# Editing a nanobody against an actinomycete arginase

A phenylalanine flanked by two acidic residues marks this site on an arginase from Actinomycetes. Beside it lie a short, alanine-rich helix and a loop carrying more aspartates. No affinity measurement supports what follows: the structures and rankings are all computed predictions.

Target sequence: MLINAVPQFQGALTERAPELPEGCVALAELAGHVLGVPVHHIRQTRETSPAVDGIANRAVLTGANRAAQLAALEAPGGPVLTIGGDCGVELIPIGVARYRFGPGLGVAWFDAHSDLNTAETSPSGAFHGMVLRSLLGEGDPEFAANPPVEPGRVVLAGTRAFDDAERAVVERGLVVETADVAAGLADADKVYVHLDLDVLDPAEFDGLNYPEPGGLTIERLVTMLRGLSDFEVVGAGITECVGTEVRVLAPVLEVLGELLTGKQ

Starting nanobody: QVQLVESGGGLVQAEGSLRLSCLVSGDTSGYRGLGWYRQAPGKQREFVARIFRSGTIYYADSVRGRFTISKDNSKKTLYLQMGSLQPEDTAVYYCRLYSTDTYWGQGTQVTVSS

Predicted complex (target, then binder):
């Protein structure tokens, strides 16, 4: 397995978004140490760009940042753990997995937020709130995945903050909302694991870009992730870290490594 | 190579029962589980049930409580016990092996008459 550190911040507009590159590096160095594997630091620009068509930093997000991730995924030689950055970085590794592994790819979406907005429904214009909607092939055509992740192949895990427009997408059946993530993925051929750290309660970890009360404990998150050990996990992402005191996350990184290597 | 051969399909009246079998042969290295799917005329193939290598079992909502998936590792055979059959269960039933590659059987026809 490989680690790609992707220090993108331009998908977020939160007050702490400028700290995402440092959180990414700190978490990636911990992951490299814990898992005993090399960390590949993927070049991301430090610049911003104007909002275009309701998407902040559009030119940066569609330009060199994207190209660098695509280049890093051409011949990885094994499963990749992607460490963000904002969770907008997940567009590329999940899109590549969908293309490589076909319509049977399932996605476990561990996130306090569903990220199901479009540019039209977003309250902020921040792409990190639109990334899952784009993976489903909807929204802005420069971001919409083709091929998309199939309807019903995404299972929301620990999600607790929804806008009205996002709830409407869930009601259309594009994603699965269930208490048992593994049961929701029972039909999947292969699984990608997305982890936004804001799925955790702020009392468990305070390096959260978009904290929401009532989140998971680290112990509960590890248990839920281990519940996916029967599946072939072909990739994973861990995102939205703004803290540099990340040692408490070591058990989370250990279980992601176990899933990606098939070792228990 | 892996080969999957289904048997036990046929014609049955509503509320009846059938037991499907799937004989698995060949190299099953990297095996993660076995499952049943079905395809009704004019419809997409749909998930019925899955048993993981660990023994963990999942059912589609439409068959939960009526169907039972099981395996016999010594006979290399996957089973589907189908009870309380309805006309809506009429389909070709396929065995599937989950491994590095995916393998399908040729299918067996189940017809439920009213």
């Amino acid at each position: 397995m490989l680690i790609n550190a992707v220090p993108q911040f331009q998908g977020a507009l939160t007050e702490r978004a400028p700290e995402l590159p440092e959180g990414c590096v700190a978490l990636a160095e911990l992951a490299g140490h814990v898992l005993g594997v090399p960390v590949h630091h993927i070049r991301q620009t430090r610049e911003t760009s104007p909002a275009v068509d309701g998407i902040a930093n559009r030119a940066v997000l569609t330009g060199a940042n994207r190209a660098a991730q695509l280049a890093a995924l051409e011949a990885p030689g094994g499963p990749v753990l992607t460490i963000g950055g904002d969770c907008g970085v997940e567009l590329i590794p999940i899109g590549v997995a969908r293309y490589r592994f076909g319509p049977g790819l399932g996605v476990a979406w561990f996130d306090a937020h569903s990220d199901l907005n479009t540019a039209e429904t977003s309250p902020s214009g921040a792409f990190h709130g639109m990334v899952l909607r784009s993976l489903l092939g909807e929204g802005d055509p420069e971001f919409a995945a083709n091929p998309p992740v199939e309807p019903g192949r995404v299972v929301l895990a620990g999600t607790r903050a929804f806008d009205d427009a996002e709830r409407a997408v869930v009601e259309r059946g594009l994603v699965v909302e269930t208490a048992d993530v593994a049961a929701g993925l029972a039909d999947a051929d292969k699984v990608y694991v997305h982890l936004d750290l804001d799925v955790l309660d702020p009392a468990e970890f305070d390096g959260l870009n978009y904290p929401e009360p009532g989140g998971l404990t680290i112990e509960r998150l590890v248990t839920m992730l281990r519940g996916l050990s029967d599946f072939e996990v072909v990739g994973a992402g861990i995102t939205e870290c703004v803290g540099t005191e990340v040692r408490v996350l070591a058990p989370v990184l250990e279980v992601l490594g176990e899933l990606l290597t098939g070792k228990q | 190579q892996v080969q999957l051969v289904e048997s036990g399909g046929g014609l049955v009246q509503a509320e009846g029962s059938l037991r499907l079998s799937c004989l698995v042969s060949g190299d099953t290295s990297g095996y993660r589980g076995l499952g049943w799917y079905r395809q009704a005329p004019g419809k997409q193939r749909e998930f019925v049930a899955r048993i993981f290598r660990s023994g963990t079992i999942y059912y589609a909502d439409s068959v939960r409580g009526r169907f039972t998936i099981s395996k016999d590792n010594s006979k290399k055979t996957l089973y589907l016990q189908m009870g309380s059959l309805q006309p809506e269960d009429t389909a070709v039933y396929y065995c599937r092996l989950y491994s590095t590659d995916t393998y399908w059987g040729q299918g067996t026809q189940v017809t439920v008459s009213s």

Numbering runs sequentially along each chain, with no antibody scheme. The nanobody's CDR1 and CDR2 meet the target's D230, F231 and E232. CDR2 and the framework cover the stretch from A182 to A188, while CDR3 reaches D189 and K190. Each design is compared with the baseline, the best so far.

## R to F at position 32

In CDR1, R32 hydrogen-bonds to the backbone of the target's F231 and lies against F231 and E232. With phenylalanine, the design ranks far lower. No reliable binding mode emerges, probably because the ring supplies neither a hydrogen-bond donor nor a positive charge for this acidic loop.

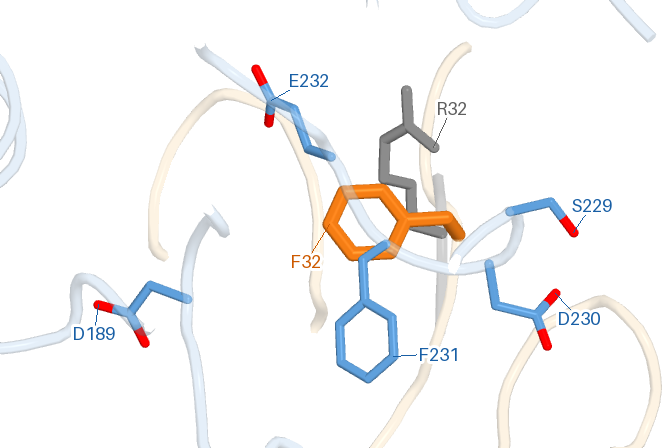
R to F at position 32 on the baseline pose, with the old side chain gray, the new one orange and target residues including F231 and E232 blue. The close-ups each come from a single predicted structure, whose polar contacts are dashed; the description keeps to bonds found in a majority of the models.

## Y to S at position 58

Y58 of CDR2 rests on the target's A182, A183 and A186. Serine drops the design far down the ranking. Its placement is uncertain, and such a small side chain presumably cannot cover the alanines' methyl groups.

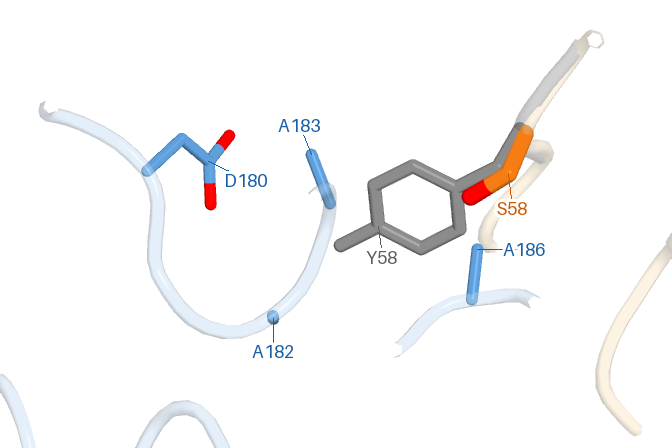
Y to S at position 58 on the baseline pose, with target A182, A183 and A186.

## T to I at position 56

T56, also in CDR2, just grazes the target's D230. The isoleucine design ranks lower. The contact stays marginal and explains little, though a hydroxyl may suit a neighboring carboxylate better than a hydrocarbon does.

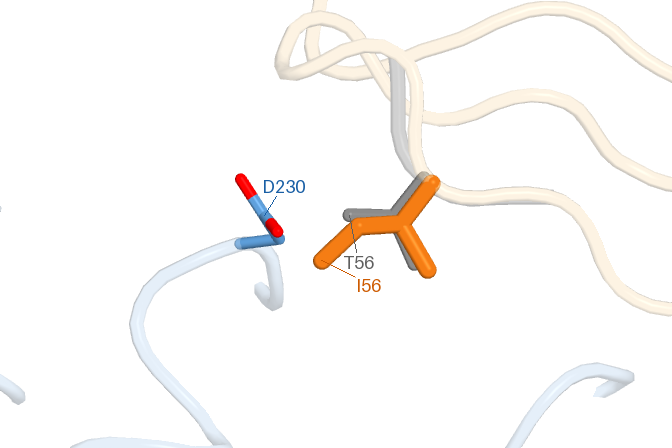
T to I at position 56, with target D230.

## R to Y at position 50

From CDR2, R50 donates hydrogen bonds to the target backbone at A186 and A188. Tyrosine ranks far lower. The complex cannot be modelled with confidence, likely because a rigid phenol cannot span backbone carbonyls as a guanidinium group can.

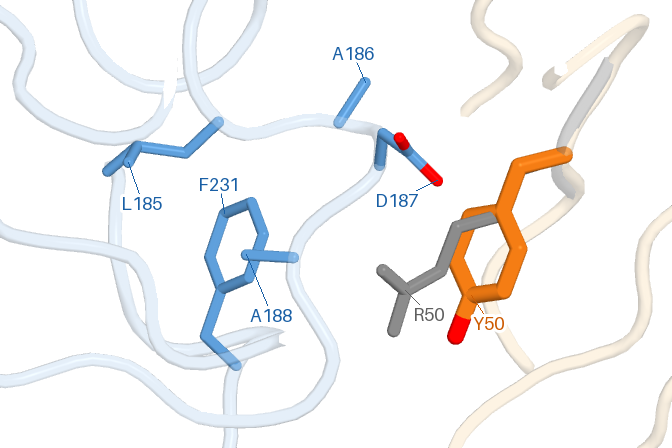
R to Y at position 50 on the baseline pose, with target L185 through A188 and F231.

## R to L at position 32 and S to Y at position 54

R32 holds the target's F231 backbone, and S54 of CDR2 hydrogen-bonds to D230. Together, these edits rank far below the baseline. No dependable pose remains. Both replace a hydrogen-bonding partner of the same loop, and their effects cannot be separated.

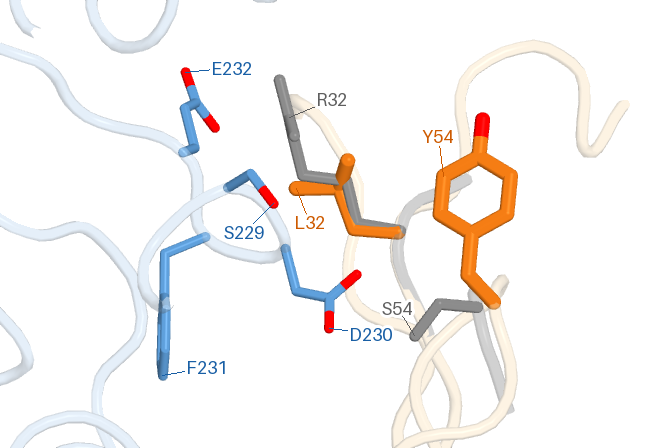
R to L at position 32 and S to Y at position 54 on the baseline pose, with target S229 through E232.

## F to V at position 52

The ring of F52 in CDR2 leans on the target's D230 and F231. With valine, the design ranks far lower. V52 keeps D230 but loses F231, which the binder's R50 now touches. That apparently makes a poor substitute for contact between aromatic side chains.

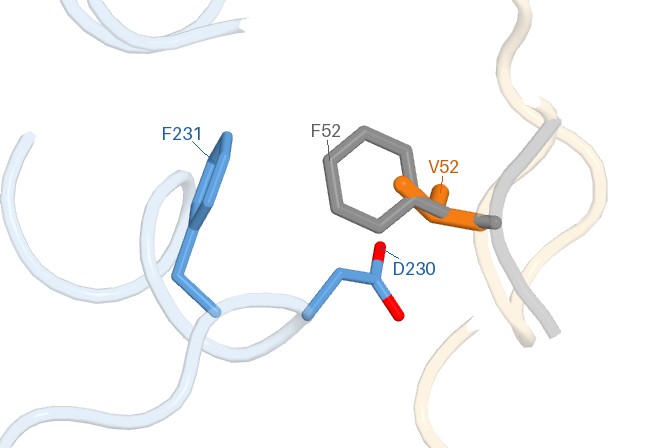
F to V at position 52, with target D230 and F231.

## S to G at position 99

S99 in CDR3 only brushes the target's K190 and E232. Glycine leaves the ranking essentially unchanged. It brushes the same residues, and although the binder's T100 loses its backbone hydrogen bond to K190, that seems to cost little. Serine stays.

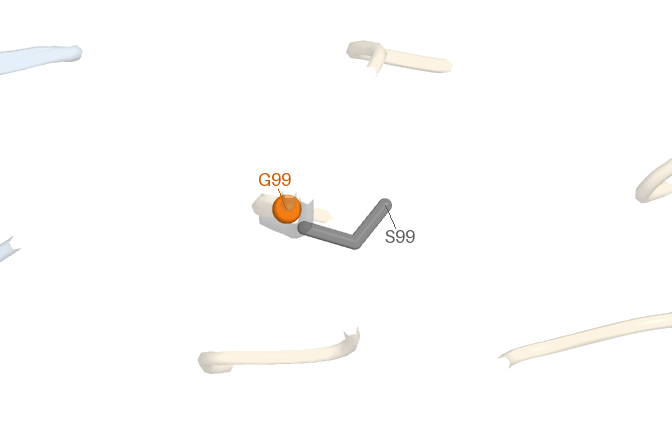
S to G at position 99, with no target residue near enough to draw.

## R to K at position 96

R96 of CDR3 forms a salt bridge with the target's D189. The lysine design ranks higher and becomes the baseline. The salt bridge persists, so the contacts do not explain the gain; perhaps the compact ammonium group fits more easily.

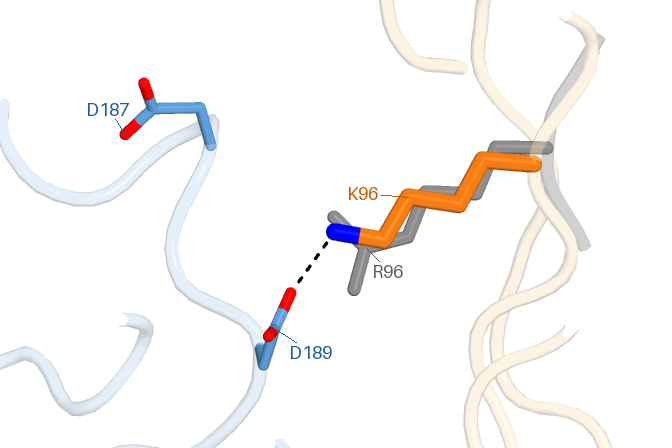
R to K at position 96, with target D187 and D189.

## F to R at position 52

F52 still lies against the target's D230 and F231. Arginine ranks far lower, with no trustworthy placement. Despite the acid nearby, this position appears to need an aromatic ring, as valine also suggests.

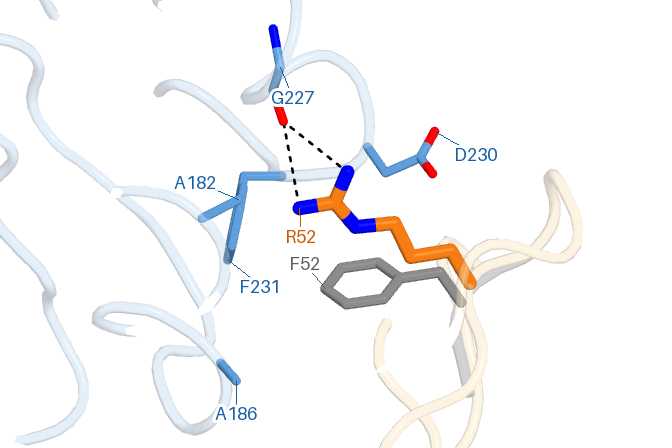
F to R at position 52, with target residues including D230 and F231.

## S to L at position 99

S99 sits at the fringe of the target's K190 and E232. Leucine ranks about level with the baseline and is not kept. It remains peripheral, while the binder's T102 settles against D189. Side-chain size seems to matter little at position 99.

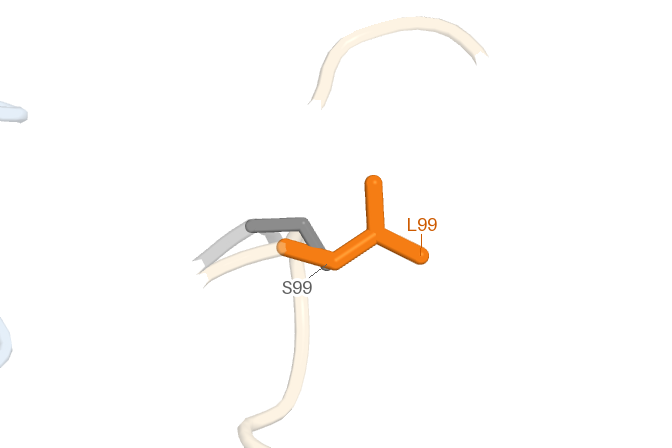
S to L at position 99, with no target residue near enough to draw.

## Y to H at position 58

Y58 covers the target's A182, A183 and A186. Histidine sends the design far lower in rank. H58 only skims A186, and new contacts between the binder's R50 and D187, including a backbone hydrogen bond, do not compensate. The ring is probably too small and polar for the alanine patch.

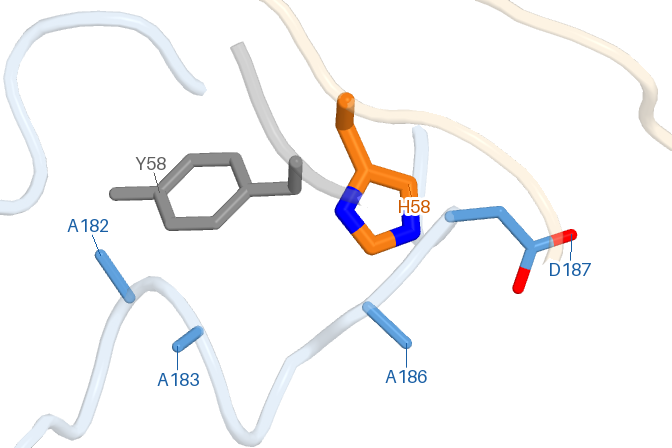
Y to H at position 58, with target A182, A183, A186 and D187.

## G to S at position 33 and T to V at position 102

G33 in CDR1 has no steady target contact, and T102 in CDR3 grazes the target's D189. The pair ranks far lower, leaving the pose unresolved. The old contacts offer no explanation, though adding a side chain at a glycine can strain a loop or crowd its neighbors.

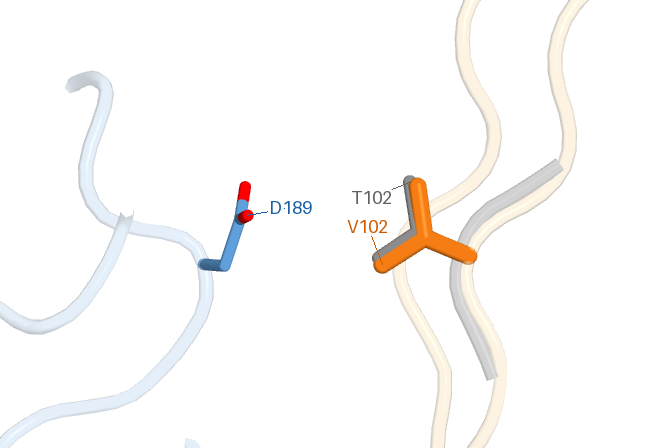
T to V at position 102 on the baseline pose, with target D189.

## Y to F at position 58 and T to V at position 102

Y58 lies on the target's alanine patch, with T102 at the edge of D189. This design ranks higher, and both edits join K96 in the baseline. F58 keeps the alanine contacts, so the hydroxyl looks dispensable, and V102 sits more firmly against D189. Neither edit can take the credit alone. Valine's tolerance here does point to serine at position 33 as the likelier problem in the previous design.

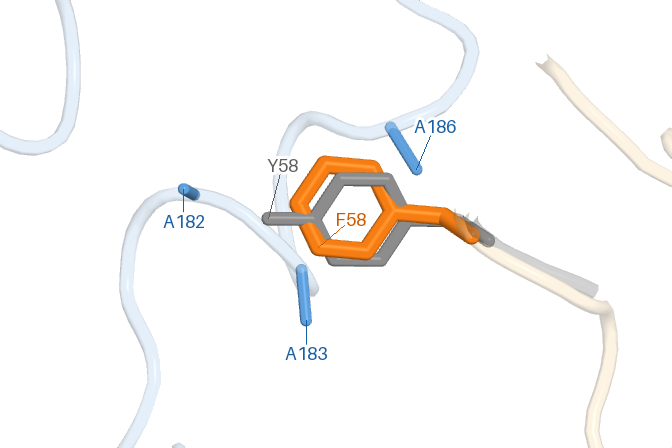
Y to F at position 58, with target A182, A183 and A186.

## V to M at position 102

V102 rests against the target's D189. Methionine lifts the design higher in rank and is carried forward. M102 keeps that contact, while a backbone hydrogen bond from the binder's S99 to K190 disappears. The contacts leave the gain unexplained, but a longer, flexible side chain may fit the surface better.

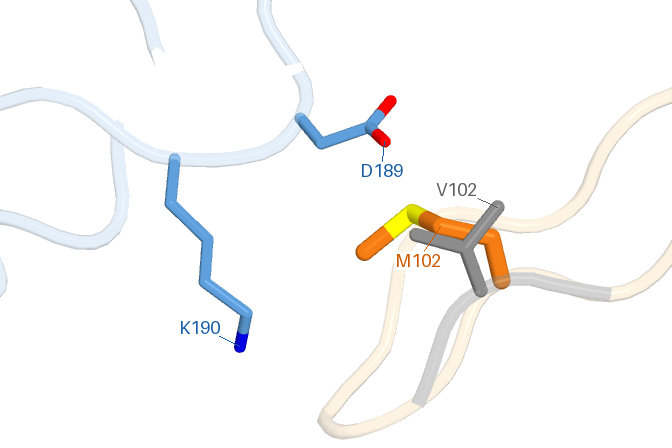
V to M at position 102, with target D189 and K190.

## R to F at position 50

R50 still bonds to the target backbone at A186 and A188. With phenylalanine, the design ranks far lower. As with tyrosine, no convincing pose is found, suggesting that aromatic bulk cannot replace arginine's hydrogen bonds.

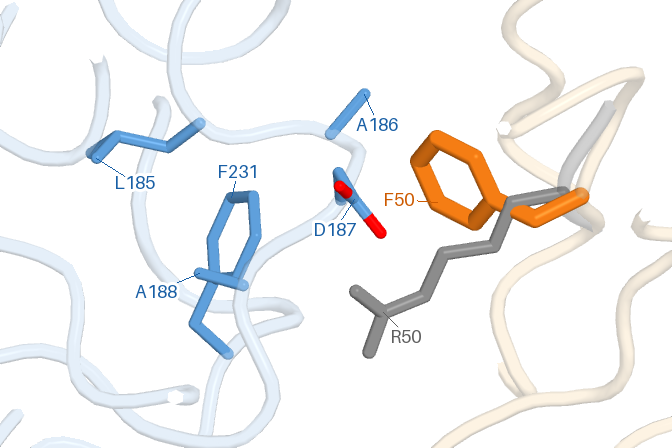
R to F at position 50 on the baseline pose, with target L185 through A188 and F231.

## The resulting design

The best design carries Y to F at position 58, R to K at position 96 and, by way of valine, T to M at position 102. It ranks far higher than the start, and its interface is predicted with confidence.

Final nanobody: QVQLVESGGGLVQAEGSLRLSCLVSGDTSGYRGLGWYRQAPGKQREFVARIFRSGTIFYADSVRGRFTISKDNSKKTLYLQMGSLQPEDTAVYYCKLYSTDMYWGQGTQVTVSS

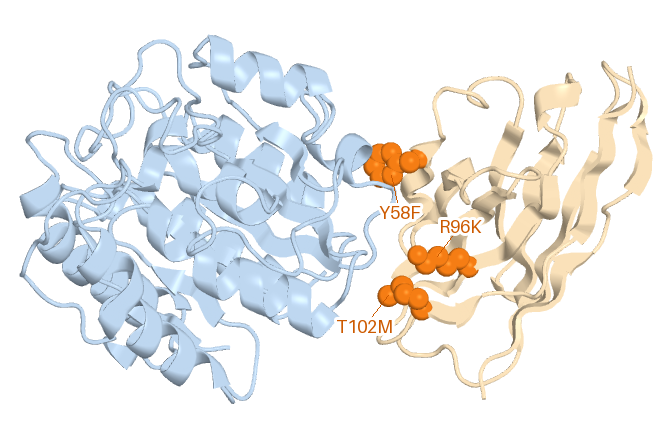
The final complex, with the target pale blue, the binder pale orange and the changed side chains as orange spheres.

## What this target wants

The predictions favor arginines at binder positions 32 and 50, donating hydrogen bonds to the target's loop backbones. They favor phenylalanine at 52 against F231 and a large, mostly nonpolar ring at 58 over the alanines. At the target's D189, lysine at 96 supplies the preferred charge and methionine at 102 the preferred packing.

In the final model, the binder's S54 and T56 hydrogen-bond to D230, and T100 to K190. Framework residues Y37 and F47, never edited, meet D187. Position 99 tolerates both glycine and leucine without gain.

The predictions argue against aromatic replacements for either arginine, valine or arginine at 52, small polar residues at 58, isoleucine at 56 and, less certainly, a side chain at 33.